Designing a minibinder against a DUF3015 domain

A protein surface that mixes greasy and charged side chains poses an awkward chemical problem. A partner has to cover the nonpolar parts without stranding a charge away from water. The DUF3015 domain-containing protein from Hyphomonadaceae offers such a site, built from helices, and our starting design is a 63-residue minibinder that meets it with two helices of its own. All structures and binding outcomes here are computed, not measured.

Target sequence: MCLLAVASCEQETSERHSSAGINETQIRLIANDLAVEKGMNLLCEANGEDNLSTFMEELRHSGISKEVRESIAADSVVMMNKISTEEPEYICTPEMFESSAIRVAEARKKWDEMRGITQ

Starting binder: MSRREYYRKIMLEALISSLKRIIRKYKRINGGKGGKEEAIKEAIKFIRLLISLIDIIIRVLND

Each candidate is made from, and compared with, the incumbent: the best design so far, initially the starting binder. Mutated residues always belong to the binder, and the partners they touch belong to the target.

Candidate 1. Would you keep or drop Asn30→Glu/Leu53→Ile? Asn30, on the first helix, has no steady partner, while Leu53, on the second, rests against the target's Val77 and Met80. Result: either way; predicted binding hardly shifts, and the incumbent stays. Glu30 also lacks a partner. Ile53 holds Val77 but loses Met80, perhaps offset by new packing from the binder's Leu49 and Ser52.

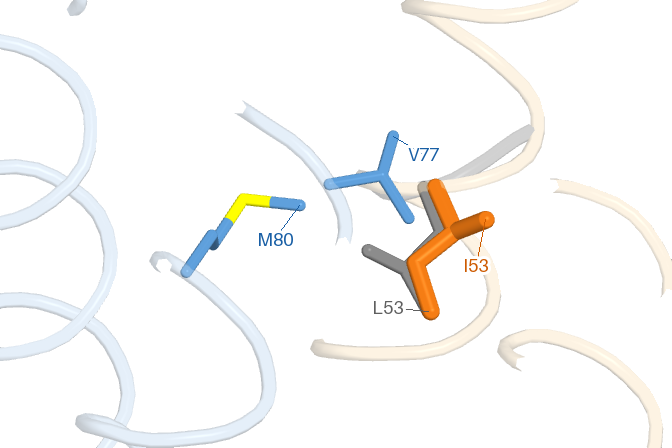
Leu53→Ile beside Val77 and Met80, with the old side chain gray, the new one orange and target residues blue. Only one of the repeated predictions is pictured each time, with dashes for its possible hydrogen bonds; the description keeps to bonds found in a majority of the models.

Candidate 2. Before Met11→Ser/Leu49→Ile/Leu61→Ile/Asp63→Gln goes on the order sheet, does it hurt binding? Met11 covers the target's Ala73 and Ala74, and Leu49 its Met80 and Ser84. Leu61 makes a backbone hydrogen bond to Lys66, and Asp63 forms salt bridges with Lys66 and Arg69. Result: yes, predicted binding suffers badly. No reliable bound structure emerges. Lost packing and lost charge are both plausible causes, but the mutations cannot be separated.

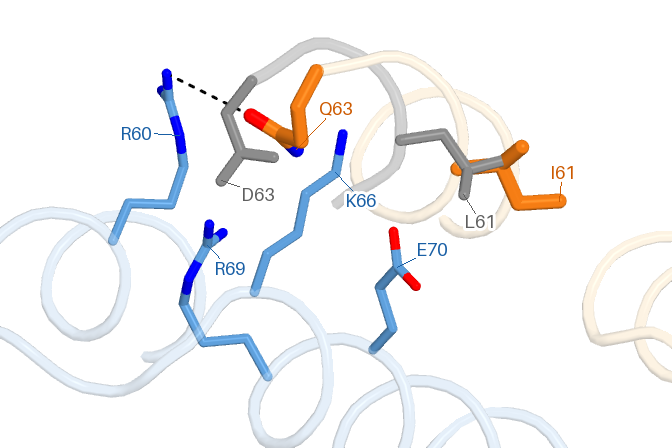
Asp63→Gln and Leu61→Ile with the target's Arg60, Lys66, Arg69 and Glu70.

Candidate 3. Does Ile56→Thr bring stronger binding than the incumbent's? Ile56, on the second helix, nestles among the target's Leu52, Ala73, Val77 and Met80. Result: no, predicted binding weakens sharply, and the binder's position becomes uncertain. Threonine keeps the branching but is smaller and carries a hydroxyl, probably a poor trade in such nonpolar surroundings.

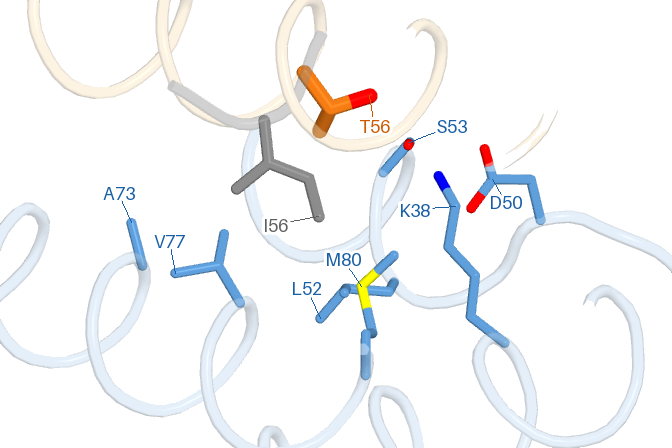
Ile56→Thr, laid onto the incumbent's pose, near the target's Leu52, Ala73, Val77 and Met80.

Candidate 4. Where does Tyr7→Arg land relative to the incumbent? Tyr7, on the first helix, lies against the target's Glu70 and Ser71. Result: far below it in predicted binding, with no trustworthy arrangement of the two chains. A positive charge beside a glutamate looks attractive on paper, so simple charge matching does not explain this.

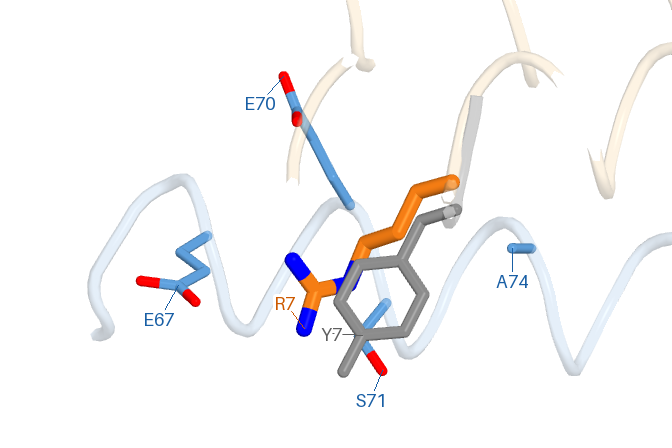
Tyr7→Arg with the target's Glu67, Glu70, Ser71 and Ala74.

Candidate 5. Good or bad for binding: Asp63→Ala? This last residue of the binder touches the target's Arg60 and pairs with Lys66 and Arg69. Result: very bad, by prediction, and the complex is no longer well defined. Alanine removes the side-chain carboxylate, which likely tethers the binder's tail to this basic cluster.

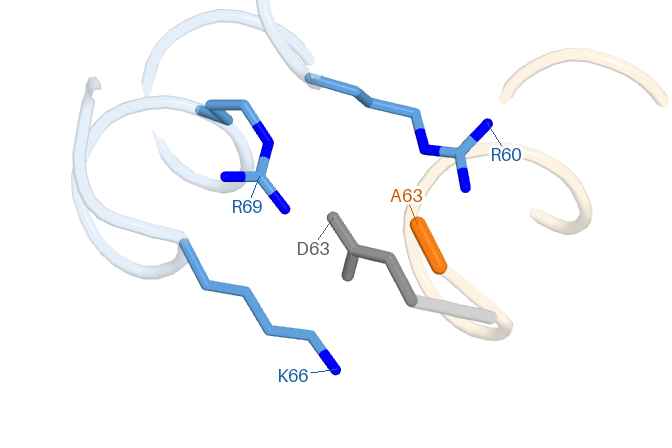
Asp63→Ala with the target's Arg60, Lys66 and Arg69.

Candidate 6. Would you keep or drop Arg3→His? Arg3, at the start of the first helix, packs against the target's Glu67 and forms a salt bridge with it. Result: drop it; computed binding falls steeply, leaving no dependable pose. Histidine is shorter and mostly neutral, so it may lack the reach or charge this position needs.

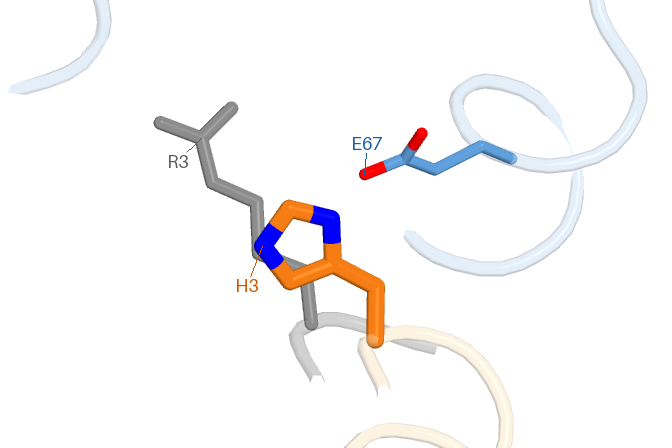
Arg3→His beside the target's Glu67.

Candidate 7. Would ordering Leu53→His mean giving up some binding? Leu53 still sits on the target's Val77 and Met80. Result: yes, predicted binding suffers, and the binder cannot be placed with confidence. A polar ring is probably a poor partner for two greasy side chains.

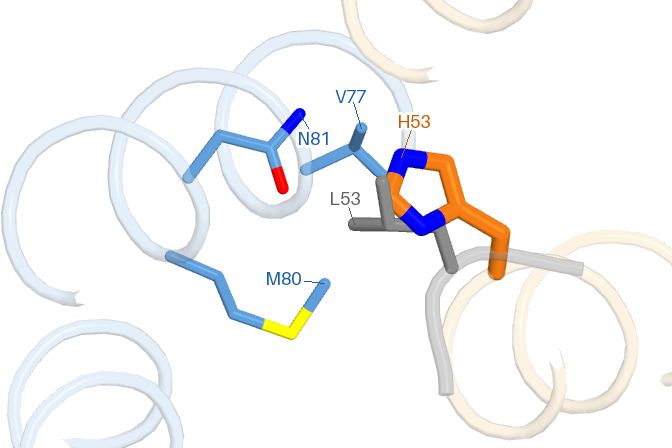
Leu53→His with the target's Val77, Met80 and Asn81.

Candidate 8. Does Leu53→Met bind more strongly than the incumbent? The same leucine, facing the target's Val77 and Met80, is replaced. Result: yes, stronger binding is predicted, and this becomes the incumbent. Met53 touches only Val77, and the binder's Arg59 loses its salt bridge to the target's Glu57, so the contacts do not explain the gain. A flexible nonpolar chain may simply fit more comfortably.

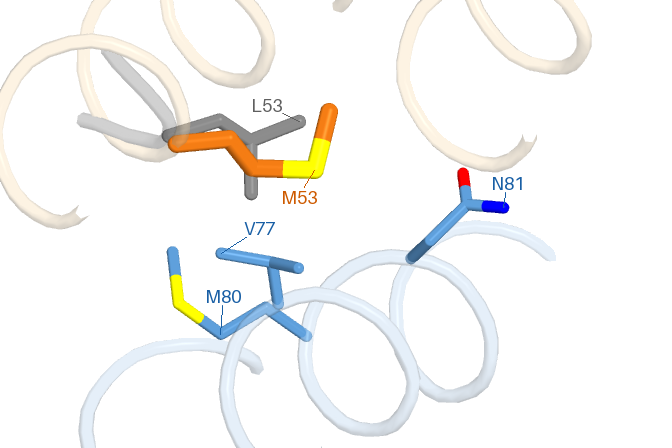
Leu53→Met with the target's Val77, Met80 and Asn81.

Candidate 9. Where does Glu42→Lys land? Glu42, on the second helix, makes no lasting contact with the target. Result: above the incumbent in predicted binding, so it is carried forward. Lys42 has no steady partner either, but the binder's Lys45 gains a salt bridge to the target's Glu45, and Ile56 reaches the target's Lys38. The charge reversal probably acts indirectly, perhaps by freeing Lys45 from pairing within its own helix.

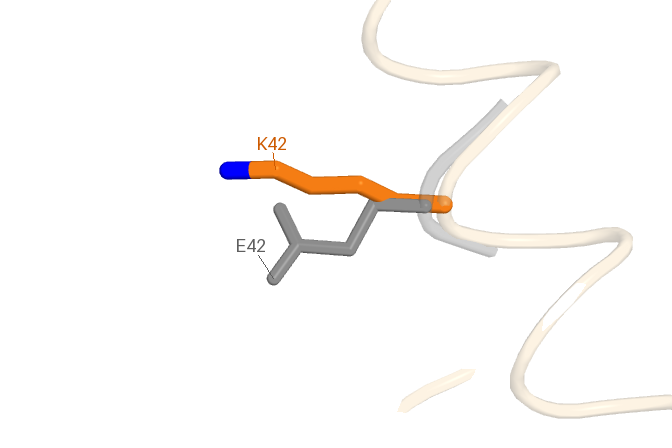
Glu42→Lys, with no target residue close enough to be drawn.

Candidate 10. Is Met11→Trp good or bad for binding? Met11, on the first helix, lies across the target's Ala73 and Ala74. Result: very bad in the prediction, with no credible docked structure. The alanines probably let the helices approach closely, leaving too little room for a rigid double ring.

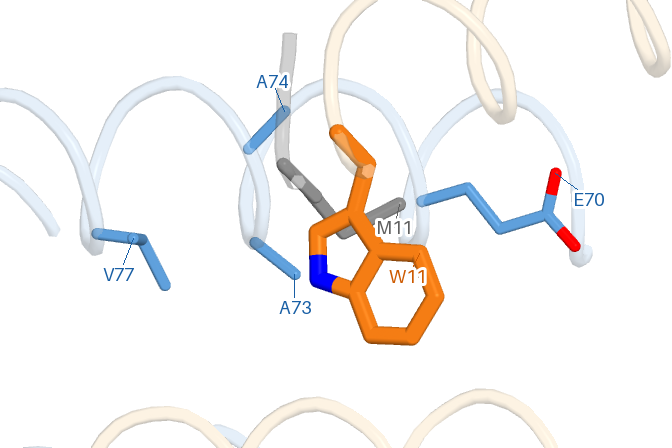
Met11→Trp with the target's Glu70, Ala73, Ala74 and Val77.

Candidate 11. Keep or drop Arg21→Glu? Arg21, farther along the first helix, hydrogen-bonds to the target's Asn81 and Ser84 and leans on Thr85. Result: drop it; predicted binding is much weaker, and the pose is unresolved. Glutamate is shorter and cannot donate hydrogen bonds as arginine does, which likely matters at this polar patch.

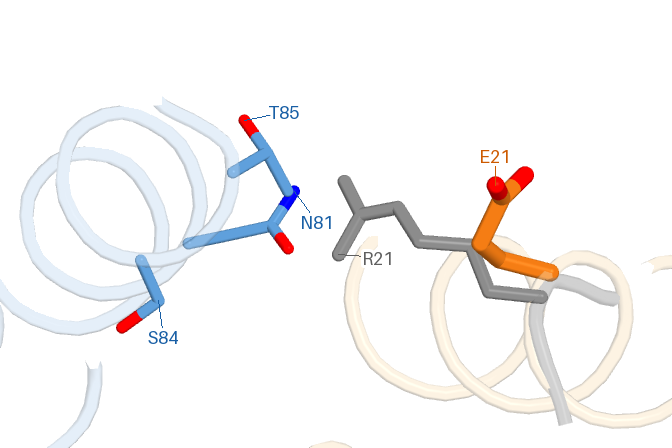
Arg21→Glu with the target's Asn81, Ser84 and Thr85.

Candidate 12. Before ordering Arg4→Lys/Arg21→Tyr/Ile56→Lys/Arg59→Tyr, should we expect it to hurt? Arg4 pairs with the target's Glu70, Arg21 bonds to Asn81 and Ser84, Ile56 fills the patch around Leu52, and Arg59 only grazes Glu57. Result: yes, modelled binding suffers greatly, and no clear complex forms. A charge at nonpolar position 56 is one suspect, though this candidate cannot single it out.

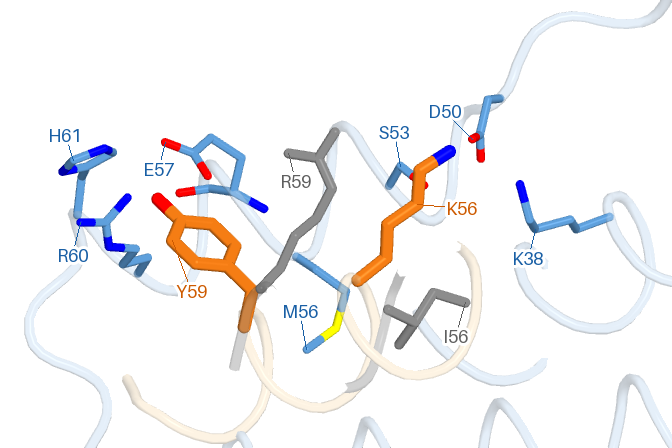
Ile56→Lys and Arg59→Tyr, laid onto the incumbent's pose, near the target's Lys38, Asp50, Met56, Glu57 and Arg60.

Candidate 13. Does Arg3→Tyr/Tyr7→Arg/Ile10→Thr/Arg21→Leu strengthen binding? These first-helix residues meet, respectively, the target's Glu67, Glu70 and Ser71, Ala74, and the Asn81 patch. Result: no, predicted binding is far weaker, without a settled pose. Tyr7→Arg was already damaging alone, so we learn little about the other three.

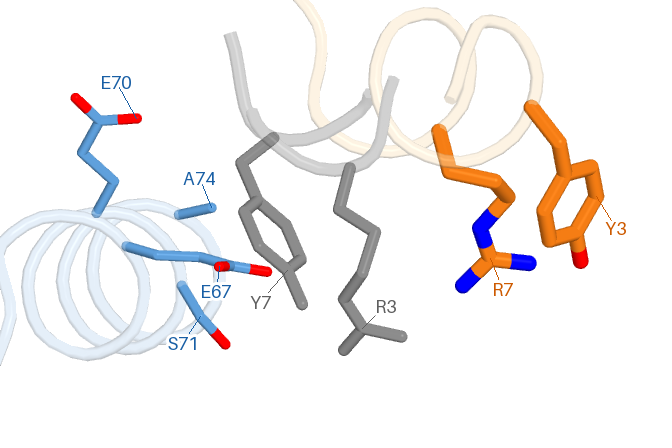
Tyr7→Arg and Arg3→Tyr, laid onto the incumbent's pose, with the target's Glu67, Glu70, Ser71 and Ala74.

Candidate 14. Where does Arg21→Tyr land on its own? The arginine's partners remain the target's Asn81, Ser84 and Thr85. Result: far below the incumbent in computed binding, with the binder's placement in doubt. Tyrosine can donate a hydrogen bond, but its stiff ring probably cannot imitate arginine's flexible reach and multiple donors.

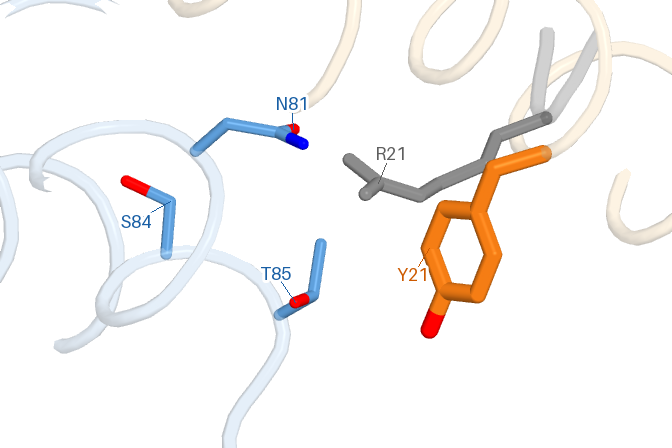
Arg21→Tyr with the target's Asn81, Ser84 and Thr85.

Candidate 15. Good or bad for binding: Tyr7→Asp? The tyrosine still rests on the target's Glu70 and Ser71. Result: good, as predicted binding improves, and we have a new incumbent. Asp7 touches Ser71 and Ala74, the binder's Ile10 gains Val78, and Arg3 trades its salt bridge with Glu67 for one with the target's Glu24. Given arginine's poor showing here, a short side chain may let the helix settle closer.

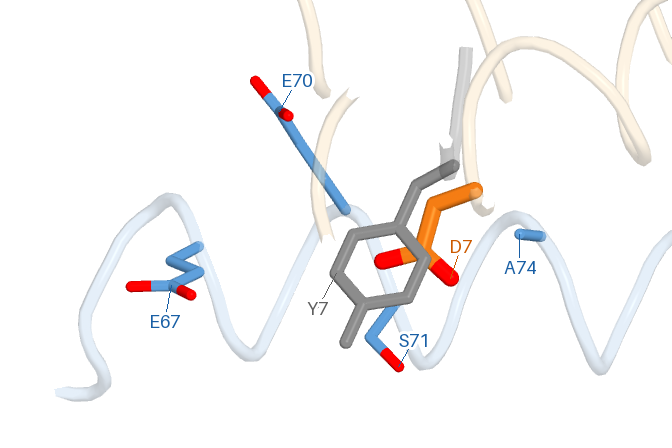
Tyr7→Asp with the target's Glu67, Glu70, Ser71 and Ala74.

Candidate 16. Would you keep or drop Arg4→Met/Lys45→Arg/Arg59→Ile/Leu61→Ile? Arg4 pairs with the target's Glu70 but sits near the like-charged Lys66. Lys45 bonds to the target's Glu45 and Leu43 backbone, Arg59 has no steady partner, and Leu61 touches Lys66 and Glu70. Result: keep it; predicted binding improves, and all four are carried forward. Met4 packs along Lys66, Glu67 and Glu70, while Arg45 lies on Leu42 and Leu43. Ile59 meets the target's Ser53, Met56, Glu57 and Arg60, and Ile61 retains the backbone bond to Lys66. The new packing may outweigh the lost salt bridges, but no single mutation can claim the credit.

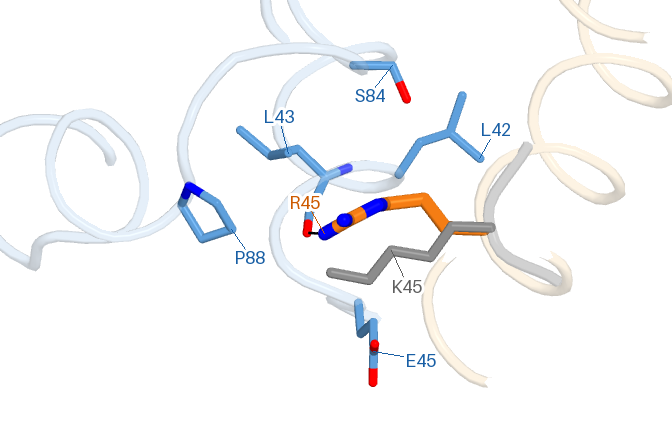
Lys45→Arg with the target's Leu42, Leu43, Glu45, Ser84 and Pro88.

Candidate 17. If Arg3→Lys goes on the order sheet, does binding suffer? Arg3 now rests on the target's Glu67, close to the like-charged Arg28. Result: no, the prediction is essentially neutral, and arginine stays. Lys3 keeps the Glu67 contact and hydrogen-bonds to Ser71. Unlike histidine, it preserves both length and charge, which may be enough.

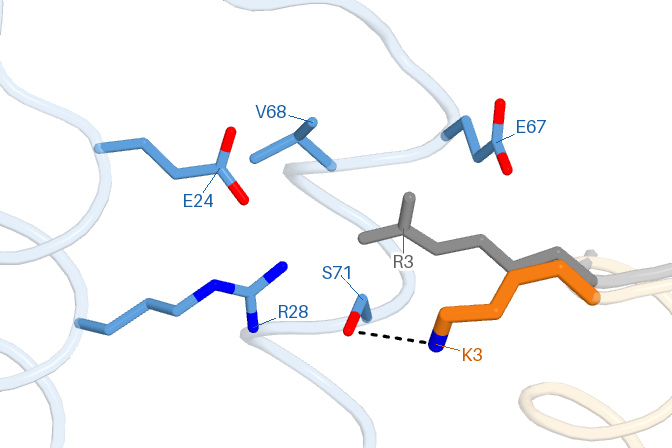
Arg3→Lys with the target's Glu24, Arg28, Glu67 and Ser71.

Candidate 18. Does Ala14→Asn/Ser17→Gln bring stronger binding? Both small first-helix residues only brush the target's Asn81, and Ala14 also skims Val77. Result: yes, stronger binding is predicted, and the pair joins the incumbent. Asn14 packs against Val77, Val78 and Asn81, and both new amides hydrogen-bond to Asn81. Together they probably fill a gap with matching polar groups, though their separate shares are unknown.

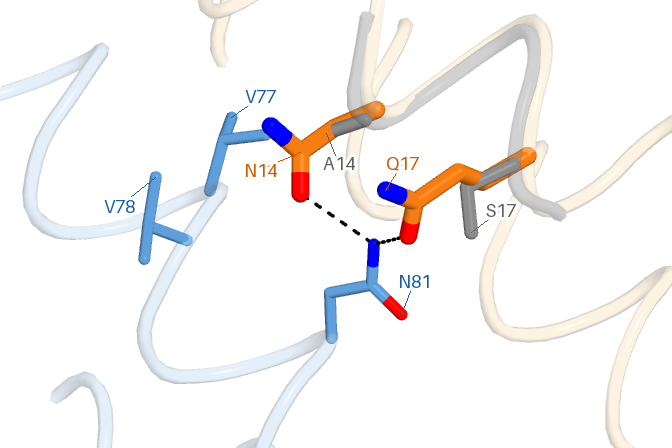
Ala14→Asn and Ser17→Gln with the target's Val77, Val78 and Asn81.

Candidate 19. Where does Ile56→Glu land? Ile56 now sits among the target's Leu52, Ser53, Met56 and Ala73. Result: far below the incumbent in predicted binding, with no convincing bound structure. Burying a carboxylate here is likely costly, echoing the trouble with threonine.

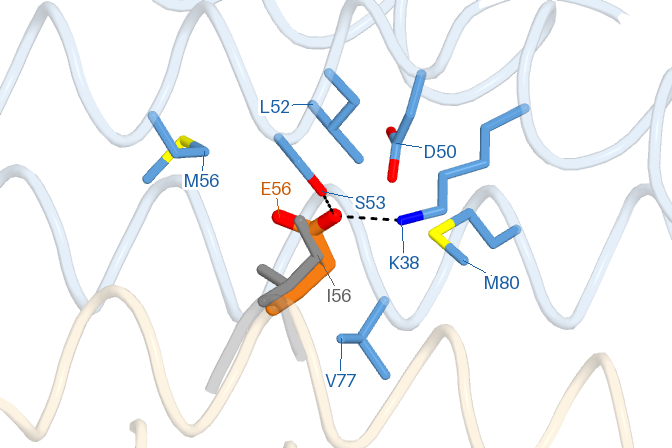
Ile56→Glu with the target's Asp50, Leu52, Ser53 and Met56.

The best design overall is candidate 18, with a confidently modelled interface and far better predicted binding than the start.

Final binder: MSRMEYDRKIMLENLIQSLKRIIRKYKRINGGKGGKEEAIKKAIRFIRLLISMIDIIIIVIND

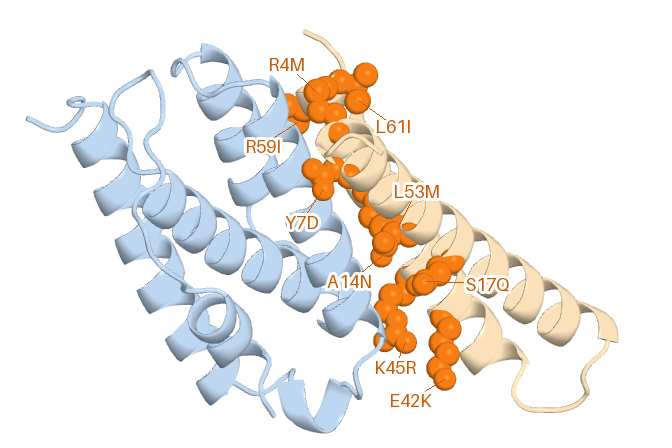
The final complex, with the target pale blue, the binder pale orange and side chains that differ from the start as orange spheres.

So what does this target want? The predictions favor a nonpolar center: binder Ile56 against the target's Leu52, Met56 and Ala73, Met11 over Ala73 and Ala74, and Met53 on Val77. The binder's Leu49 and Val60 extend that packing, as do Met4, Arg45 and Ile59, which were only tested as part of a group.

Around the center, they favor specific polar partners. The binder's Asn14, Gln17 and Arg21 converge on the target's Asn81, and an acidic residue 63 meets Lys66 and Arg69. Position 3 suits a long, positive side chain, position 7 a short aspartate, and position 42, just off the interface, lysine over glutamate.

They disfavor polar residues at binder position 56, histidine at 3 or 53, tryptophan at 11, arginine at 7, and giving up either Arg21 or Asp63.